User: The target is a STAS domain-containing protein from Flavobacteriaceae: MALKIKENNGIFEISGRLSSSNSFQVRKYFEVILKMKHYVRISLEQLDGMDIGSVFEFRALIMYAARRGRVVNFVGDENRRIRGAFLGAGVDLMSYNTMKVTS

The starting binder, our first reference, is a nanobody: QVQLVESGGGLVQAGASLRLSCAASGSYNSGGFGVLGWYRQAPGKQRELVAAIILNFDRLNYADSVKGRFTISRDRAKNMVYLQMNSLKPEDTAVYYCNFEQSSRPGSTESWGQGTQVTVSS

Predicted starting complex, target first:
Amino acid sequence: MALKIKENNGIFEISGRLSSSNSFQVRKYFEVILKMKHYVRISLEQLDGMDIGSVFEFRALIMYAARRGRVVNFVGDENRRIRGAFLGAGVDLMSYNTMKVTS
Amino acid sequence: QVQLVESGGGLVQAGASLRLSCAASGSYNSGGFGVLGWYRQAPGKQRELVAAIILNFDRLNYADSVKGRFTISRDRAKNMVYLQMNSLKPEDTAVYYCNFEQSSRPGSTESWGQGTQVTVSS
């Protein structure tokens, strides 16, 4: 399925497959959103797949937001189709939902 | 390089409407991430993004302070970007800038217009 981003009930839902071919553009998309919004919630529930590099792009997005005093929260970690990428990266994006950012 | 020229600013009364235009010309790389935006800067404040077209996803986004009142649009054939500003308030007084950003992994580039003044009197 082609990658899509849509906003439902205040949550940005990503569907399709995240890979090295599109994950940079998705990160930059949300960086633009963060220039205009203080809080962004992103659901991964509808993703068909995700690679390790895409996890690192989203970690970079969290750090971008934190350096600017803004918040990005990821939900949908129950999605088994992307679990391997989180395990491979050694990163739990949802662990940052409550983390206070310090330098 | 992309050159941007804004027009359509002026002095209006609170509650009025105004339409800003941005003419784009020149050459640009089509292969990366692209954003057409309207920024504004009031005296003594930081420049802020108020409306954007995210070209890769063809999506429109607005700052909360202007949502429902401002509409960004473009005419691809004429290389024009517009900002329709309705229900203007004195706090909308600022210099408005058209911006084009291209990003890729090596880096990003930005082009800015010279700006057009919008003044909203009460």

Where do they meet?

Advisor: Mainly along a target helix spanning Phe24 to Met36, with nearby Ile5. There the target's Tyr29, Val32 and Ile33 offer a largely nonpolar surface, flanked by its Lys28 and Lys35. Numbering is sequential along each chain, without an antibody scheme. All structures and outcomes here are computed predictions, so experiments might disagree.

User: In the binder's CDR2, Phe57 rests against target Ile5, Gln25, Val26 and Tyr29. In CDR3, Ser103 meets target Phe24 and Lys28. Does F57Y+S103K improve binding?

Advisor: No, predicted binding is far worse. The mutant cannot be placed reliably, so its contacts are unknown. A hydroxyl in a mostly nonpolar site or a positive charge near target Lys28 could be responsible.

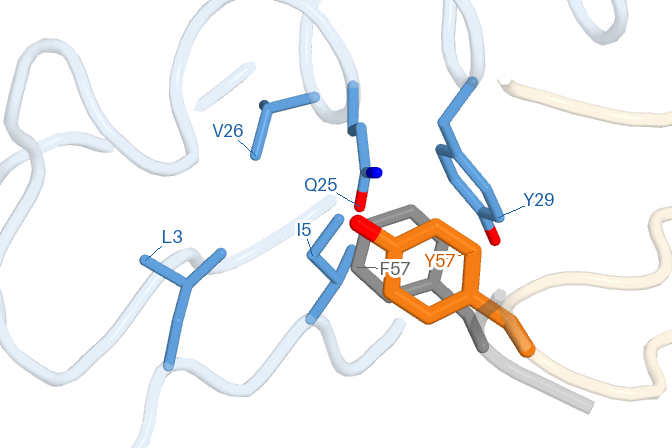
F57Y beside target Leu3, Ile5, Gln25, Val26 and Tyr29, with the old side chain gray, the new one orange and target residues blue. Here and below, any dashes link polar atoms that lie close in one sampled model; some don't hold up in repeat predictions, and the text doesn't count them.

User: Glu101 in CDR3 forms a salt bridge with target Lys35. Does F57Y+E101K hold on more tightly?

Advisor: Seemingly not; its predicted grip loosens. The binder sits differently, and neither new residue keeps a stable contact. Reversing the charge facing target Lys35 plausibly hurts, though the tyrosine may contribute.

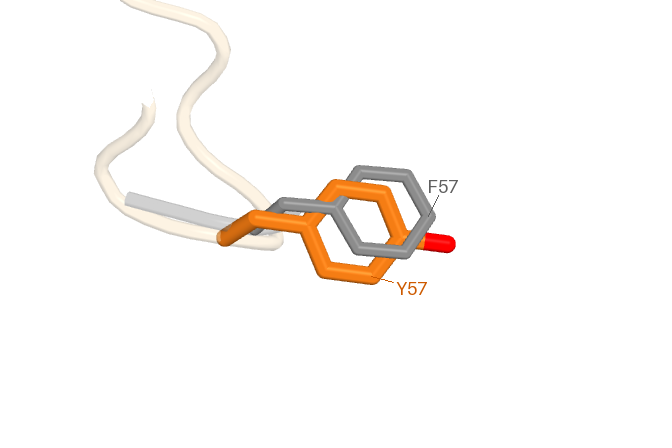
F57Y, with the old binder laid onto the new pose and no target residue near enough to draw.

User: Val35 in CDR1 touches target Val32, Glu101 pairs with target Lys35, and CDR3's Ser104 grazes target Phe24. Gain, loss or no change from V35A+E101R+S104Q?

Advisor: A predicted loss. The pose changes, leaving all three positions without lasting contacts. Another charge reversal and a smaller nonpolar side chain are both plausible causes.

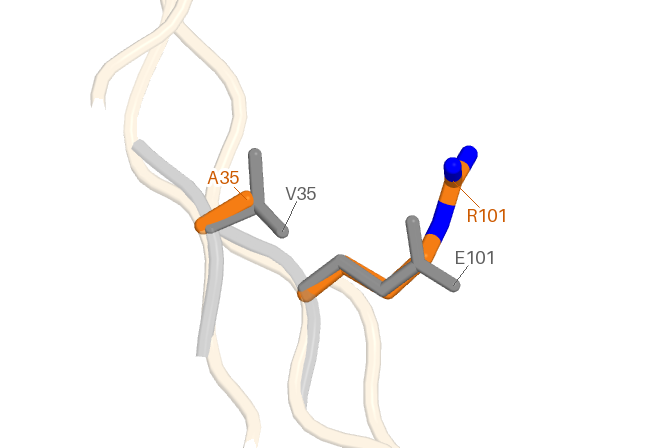
E101R and V35A, with the old binder laid onto the new pose and no target residue within drawing range.

User: In CDR2, Ile54 lies against target Tyr29 and Val32, while Asn56 brushes target Gln25. Does I54T+N56D improve binding?

Advisor: No, it is predicted to bind worse. Thr54 keeps the same partners, Asp56 settles against target Gln25, and binder Asn61 gains a hydrogen bond to target Tyr29. The contacts alone don't explain the loss; perhaps these more polar side chains cost more to strip of water.

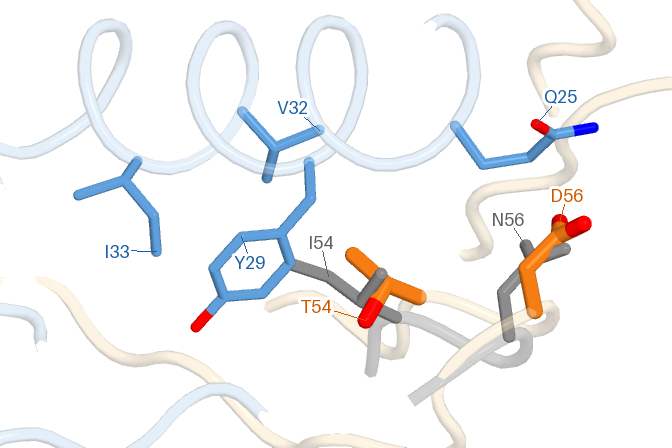
I54T and N56D with target Gln25, Tyr29, Val32 and Ile33.

User: Arg59 in CDR2 hydrogen-bonds to the target's Ile5 backbone and to its Tyr29, which it also leans on. Binder Ser104 grazes target Phe24, while CDR3's Arg105 contacts that ring and forms a salt bridge with target Glu57. Does R59S+S104N+R105P hold on more tightly?

Advisor: Seemingly yes; it is predicted to bind better and becomes the reference. Ser59 only skims target Tyr29, Asn104 has no stable partner, and Pro105 stays against target Phe24. With hydrogen bonds and a salt bridge gone, the contacts don't account for the gain. Proline may stiffen CDR3 usefully, but no single mutation can take the credit.

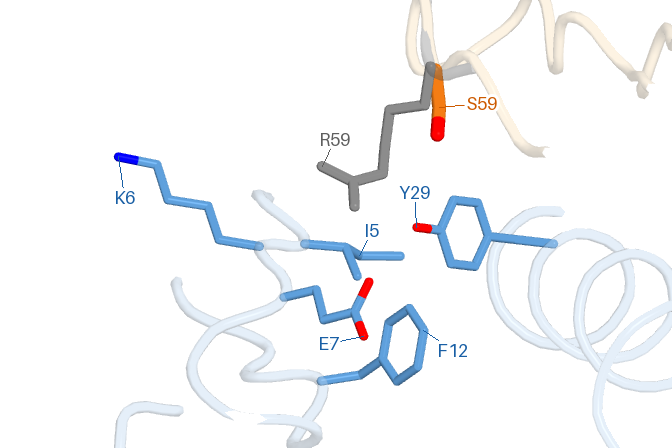
R59S with target Ile5, Lys6, Glu7, Phe12 and Tyr29.

User: Neither Gly31 in CDR1 nor Glu110 in CDR3 consistently touches the target. Gain, loss or no change from G31N+E110Q?

Advisor: Essentially no predicted change, so the reference stays. Neither replacement finds a steady partner, which probably explains why they matter so little.

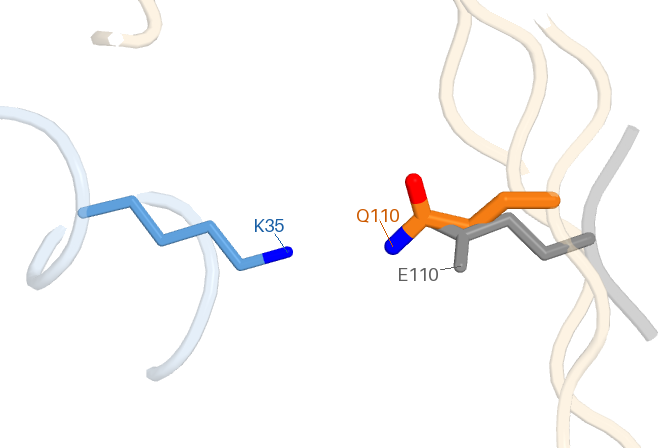
E110Q with target Lys35.

User: Phe33 in CDR1 covers target Gln25, Lys28, Tyr29 and Val32, and binder Ser103 touches target Phe24. Does F33L+S103G improve binding?

Advisor: No, computed binding is far worse. Leu33 reaches only target Gln25 and Lys28, and Gly103 loses contact, although binder Ser59 gains a hydrogen bond to target Tyr29. Reduced coverage of the helix and a floppier CDR3 could both contribute.

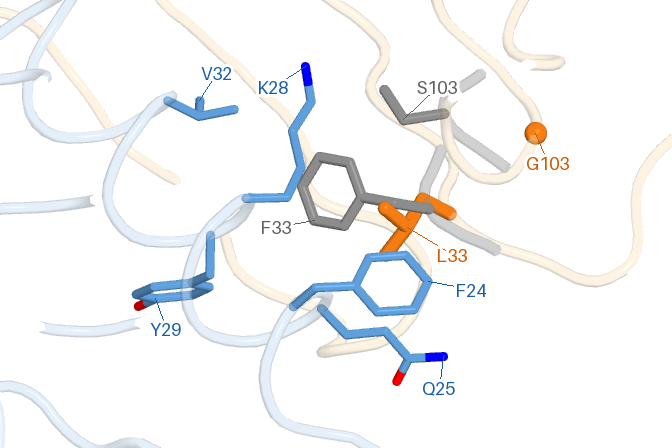
F33L and S103G with target Phe24, Gln25, Lys28, Tyr29 and Val32.

User: Binder Val35 touches target Val32, and Asn56 just reaches target Gln25. Does V35I+N56F hold on more tightly?

Advisor: Seemingly yes; its modelled grip tightens, and it becomes the reference. Ile35 spans target Lys28 and Val32, while Phe56 lies against target Asn22 and Gln25. Hydrogen bonds appear from framework Tyr39 to target Lys35 and from Ser103 to target Gln25. Meanwhile, binder Phe33 gives up its close fit on the helix, and Glu101 approaches the like-charged target Glu31. The larger nonpolar side chains probably fill the interface better, though their effects cannot be separated.

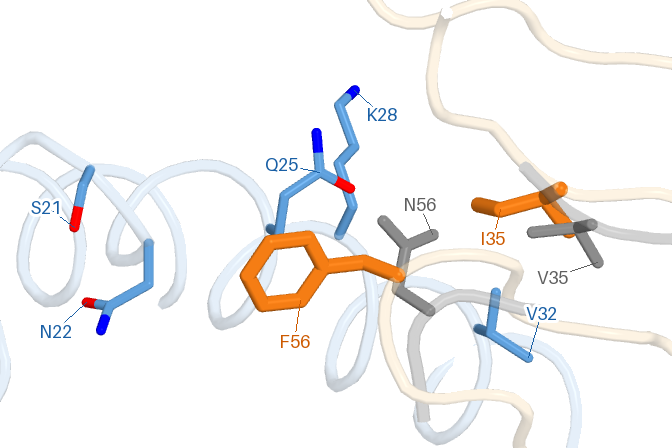
N56F and V35I with target Ser21, Asn22, Gln25, Lys28 and Val32.

User: Binder Ile54 meets target Tyr29 and Val32, Phe57 nestles among target Leu3, Ile5, Gln25, Val26 and Tyr29, and Ser103 hydrogen-bonds to target Gln25. Gain, loss or no change from I54F+F57L+S103T?

Advisor: A computed loss. Phe54 contacts target Gln25, Lys28 and Tyr29, while Leu57 retains only target Ile5 and Tyr29. Thr103 still bonds to target Gln25, but binder Pro106 loses its backbone hydrogen bond to target Arg27. Leucine may underfill the space that Phe57 occupies.

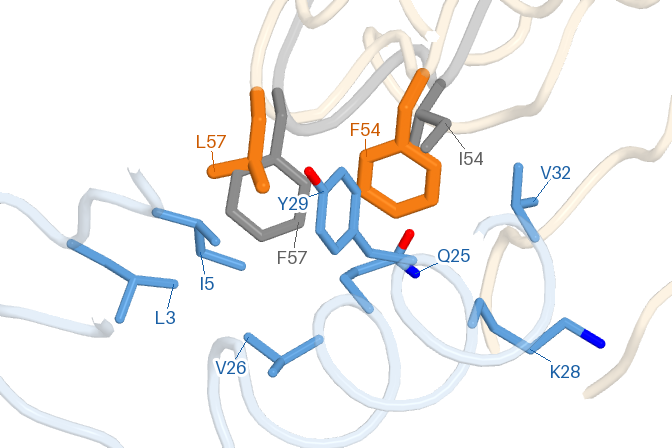
F57L and I54F with target Leu3, Ile5, Gln25, Val26, Lys28, Tyr29 and Val32.

User: Gly32 in CDR1 and Leu60 in CDR2 lack stable contacts, while Phe56 rests on target Asn22 and Gln25. Does G32N+F56N+L60P improve binding?

Advisor: No, binding is expected to be far worse. Asn56 merely brushes target Gln25, and Asn32 and Pro60 find no partner. Binder Tyr39 loses its bond to target Lys35, and Glu101 loses a salt bridge to target Lys28. Removing the ring probably costs packing, and the other mutations may distort their loops.

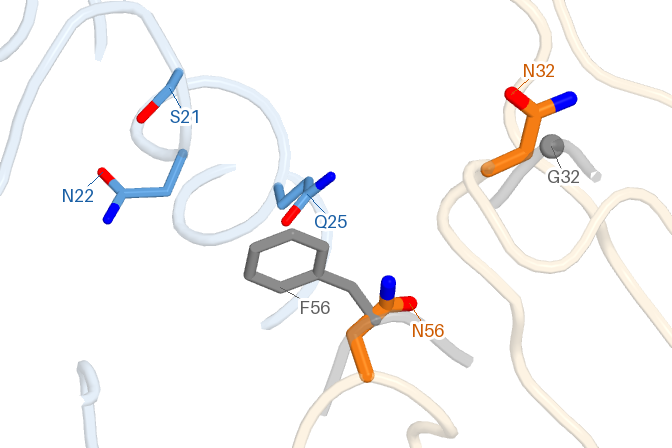
F56N and G32N with target Ser21, Asn22 and Gln25.

User: Binder Phe33 now only grazes target Gln25, Phe57 fills the site around target Val26, and Pro105 touches target Phe24. Does F33N+F57Y+P105W hold on more tightly?

Advisor: Seemingly not; its predicted grip loosens greatly. Asn33 still grazes target Gln25, and Trp105 touches target Phe24 and hydrogen-bonds to target Glu57. However, Tyr57 loses target Val26, Phe56 loses target Asn22, and Ser103 loses its hydrogen bond. The added hydroxyl may unseat CDR2, though the other mutations could matter too.

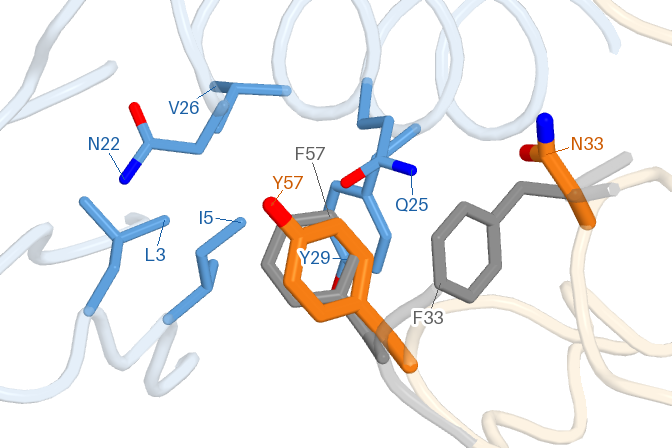
F57Y and F33N with target Leu3, Ile5, Asn22, Gln25, Val26 and Tyr29.

User: Binder Phe57 occupies that same site, and the backbone of CDR3's Pro106 hydrogen-bonds to target Arg27. Gain, loss or no change from F57Y+P106I?

Advisor: A large predicted loss. Tyr57 keeps target Leu3, Ile5 and Tyr29 but misses target Gln25 and Val26, and Ile106 makes no lasting contact. Tyrosine again seems to fit poorly, and proline may help position the backbone for its bond.

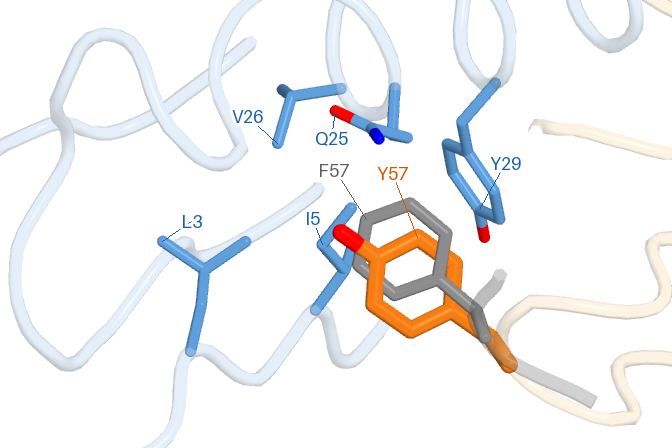
F57Y with target Leu3, Ile5, Gln25, Val26 and Tyr29.

User: Binder Phe56 contacts target Asn22 and Gln25, and Ser103 hydrogen-bonds to the latter. Does F56H+S103M improve binding?

Advisor: No, modelled binding is far worse. His56 keeps only target Gln25, and Met103 trades the hydrogen bond for contact with target Phe24 and Lys28. The salt bridge to target Lys28 and the backbone bond to target Arg27 also vanish. Histidine offers less nonpolar surface, and methionine may displace CDR3.

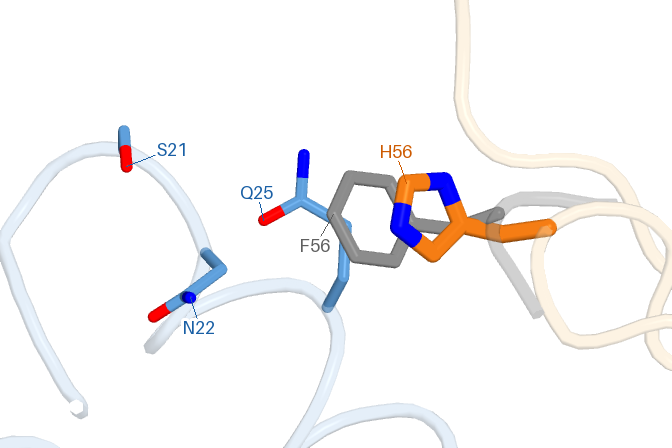
F56H with target Ser21, Asn22 and Gln25.

User: Binder Phe33 skims target Gln25, Ser59 skims target Tyr29, and Pro106 bonds to target Arg27. Does F33Y+S59D+P106R hold on more tightly?

Advisor: Seemingly not; its computed grip weakens. Tyr33 settles on target Gln25 and Asp59 hydrogen-bonds to target Tyr29, but Arg106 has no steady partner and Ser103 loses its hydrogen bond. Disturbing CDR3 may outweigh the added contacts.

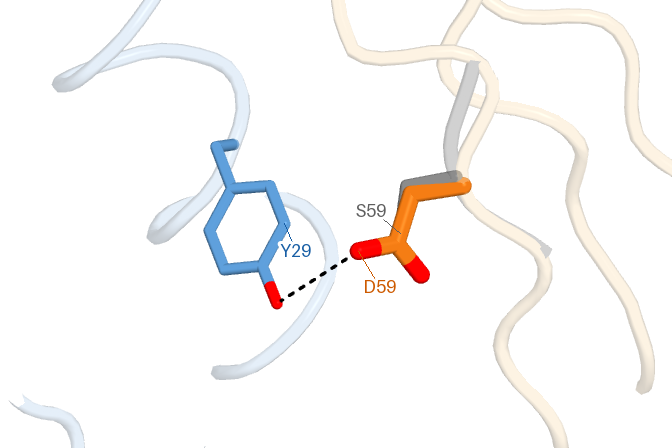
S59D with target Tyr29.

User: Binder Phe33 lightly touches target Gln25, as CDR2's Ala52 does target Val32 and Met36. Gain, loss or no change from F33L+A52T?

Advisor: A predicted loss. Leu33 makes fuller contact with target Gln25, and Thr52 with target Val32, so the contacts leave this result unexplained.

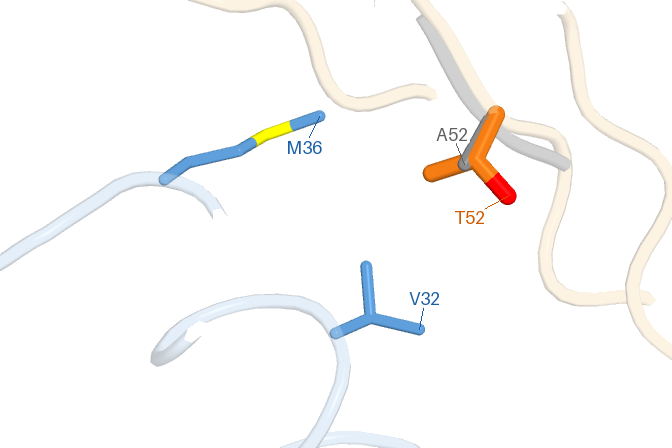
A52T with target Val32 and Met36.

User: Binder Ala52 brushes target Val32 and Met36, Ile54 meets target Tyr29 and Val32, and Phe56 covers target Asn22 and Gln25. Does A52T+I54L+F56N improve binding?

Advisor: No, predicted binding is far worse. The pose shifts: Thr52 only grazes target Tyr29 and Ile33, Leu54 skims target Ile5 and Gln25, and Asn56 loses contact. Even the unchanged Phe57 lets go of target Gln25 and Val26, suggesting that these CDR2 side chains fit as a unit.

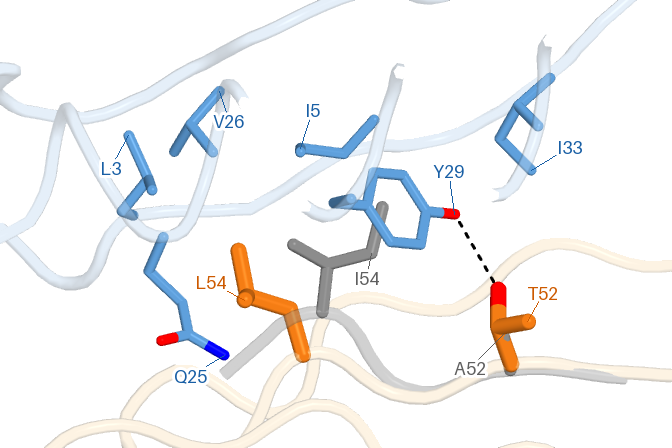
I54L and A52T, with the old binder laid onto the new pose, beside target Leu3, Ile5, Gln25, Val26, Tyr29 and Ile33.

User: Asn61 in CDR2 touches target Met36, and Ser103 hydrogen-bonds to target Gln25. Does N61K+S103E hold on more tightly?

Advisor: Seemingly not; its predicted grip stays similar, and the reference stands. Lys61 hydrogen-bonds to target Tyr29 and stretches along target Tyr29, Val32, Ile33 and Met36. Glu103 keeps the bond to target Gln25 and also touches target Phe24. The cost of partly burying charges may cancel the extra contact.

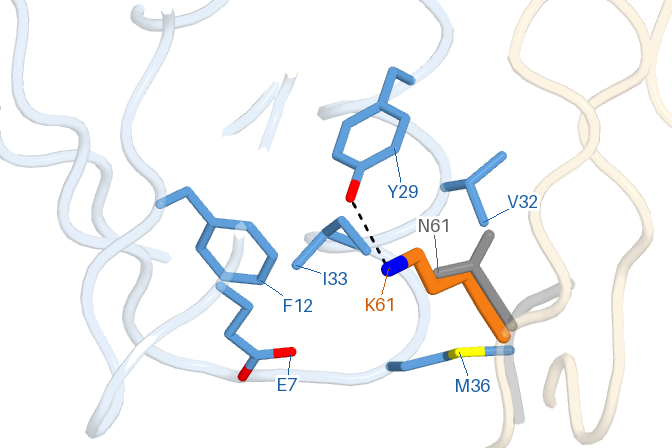
N61K with target Glu7, Phe12, Tyr29, Val32, Ile33 and Met36.

User: Which design is best overall?

Advisor: The one carrying V35I+N56F+R59S+S104N+R105P, which has a confidently modelled interface and is predicted to bind far better than the start: QVQLVESGGGLVQAGASLRLSCAASGSYNSGGFGILGWYRQAPGKQRELVAAIILFFDSLNYADSVKGRFTISRDRAKNMVYLQMNSLKPEDTAVYYCNFEQSNPPGSTESWGQGTQVTVSS

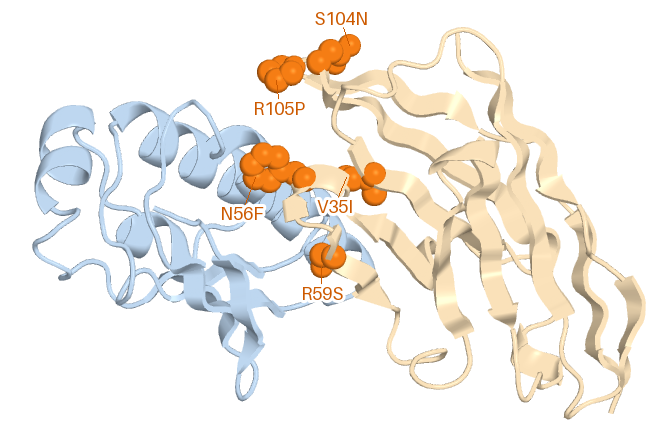
The whole final complex, with the target pale blue, the binder pale orange and side chains that differ from the start as orange spheres.

User: What does this target want from a binder?

Advisor: The predictions favor a closely fitted nonpolar surface against the helix. Binder Ile35 and Ile54 together cover target Lys28, Tyr29 and Val32, Phe56 lies over target Asn22 and Gln25, and Phe57 reaches between the helix and target Leu3 and Ile5. Binder Leu49 and Asn61 meet target Met36, and Pro105 meets target Phe24.

Around that core, they favor an acidic Glu101 for target Lys28 and Lys35, plus hydrogen bonds linking Tyr39 to target Lys35, position 103 to target Gln25, and the Pro106 backbone to target Arg27. Serine or glutamate appears workable at 103.

On the binder, they disfavor a positive charge at 101, tyrosine or leucine at 57, polar residues at 56, and replacing Phe33, Ile54 or Pro106. Each preference is inferred from combined mutations, so none is established alone. Extra contacts do not by themselves improve predicted binding, especially when they disturb the existing fit.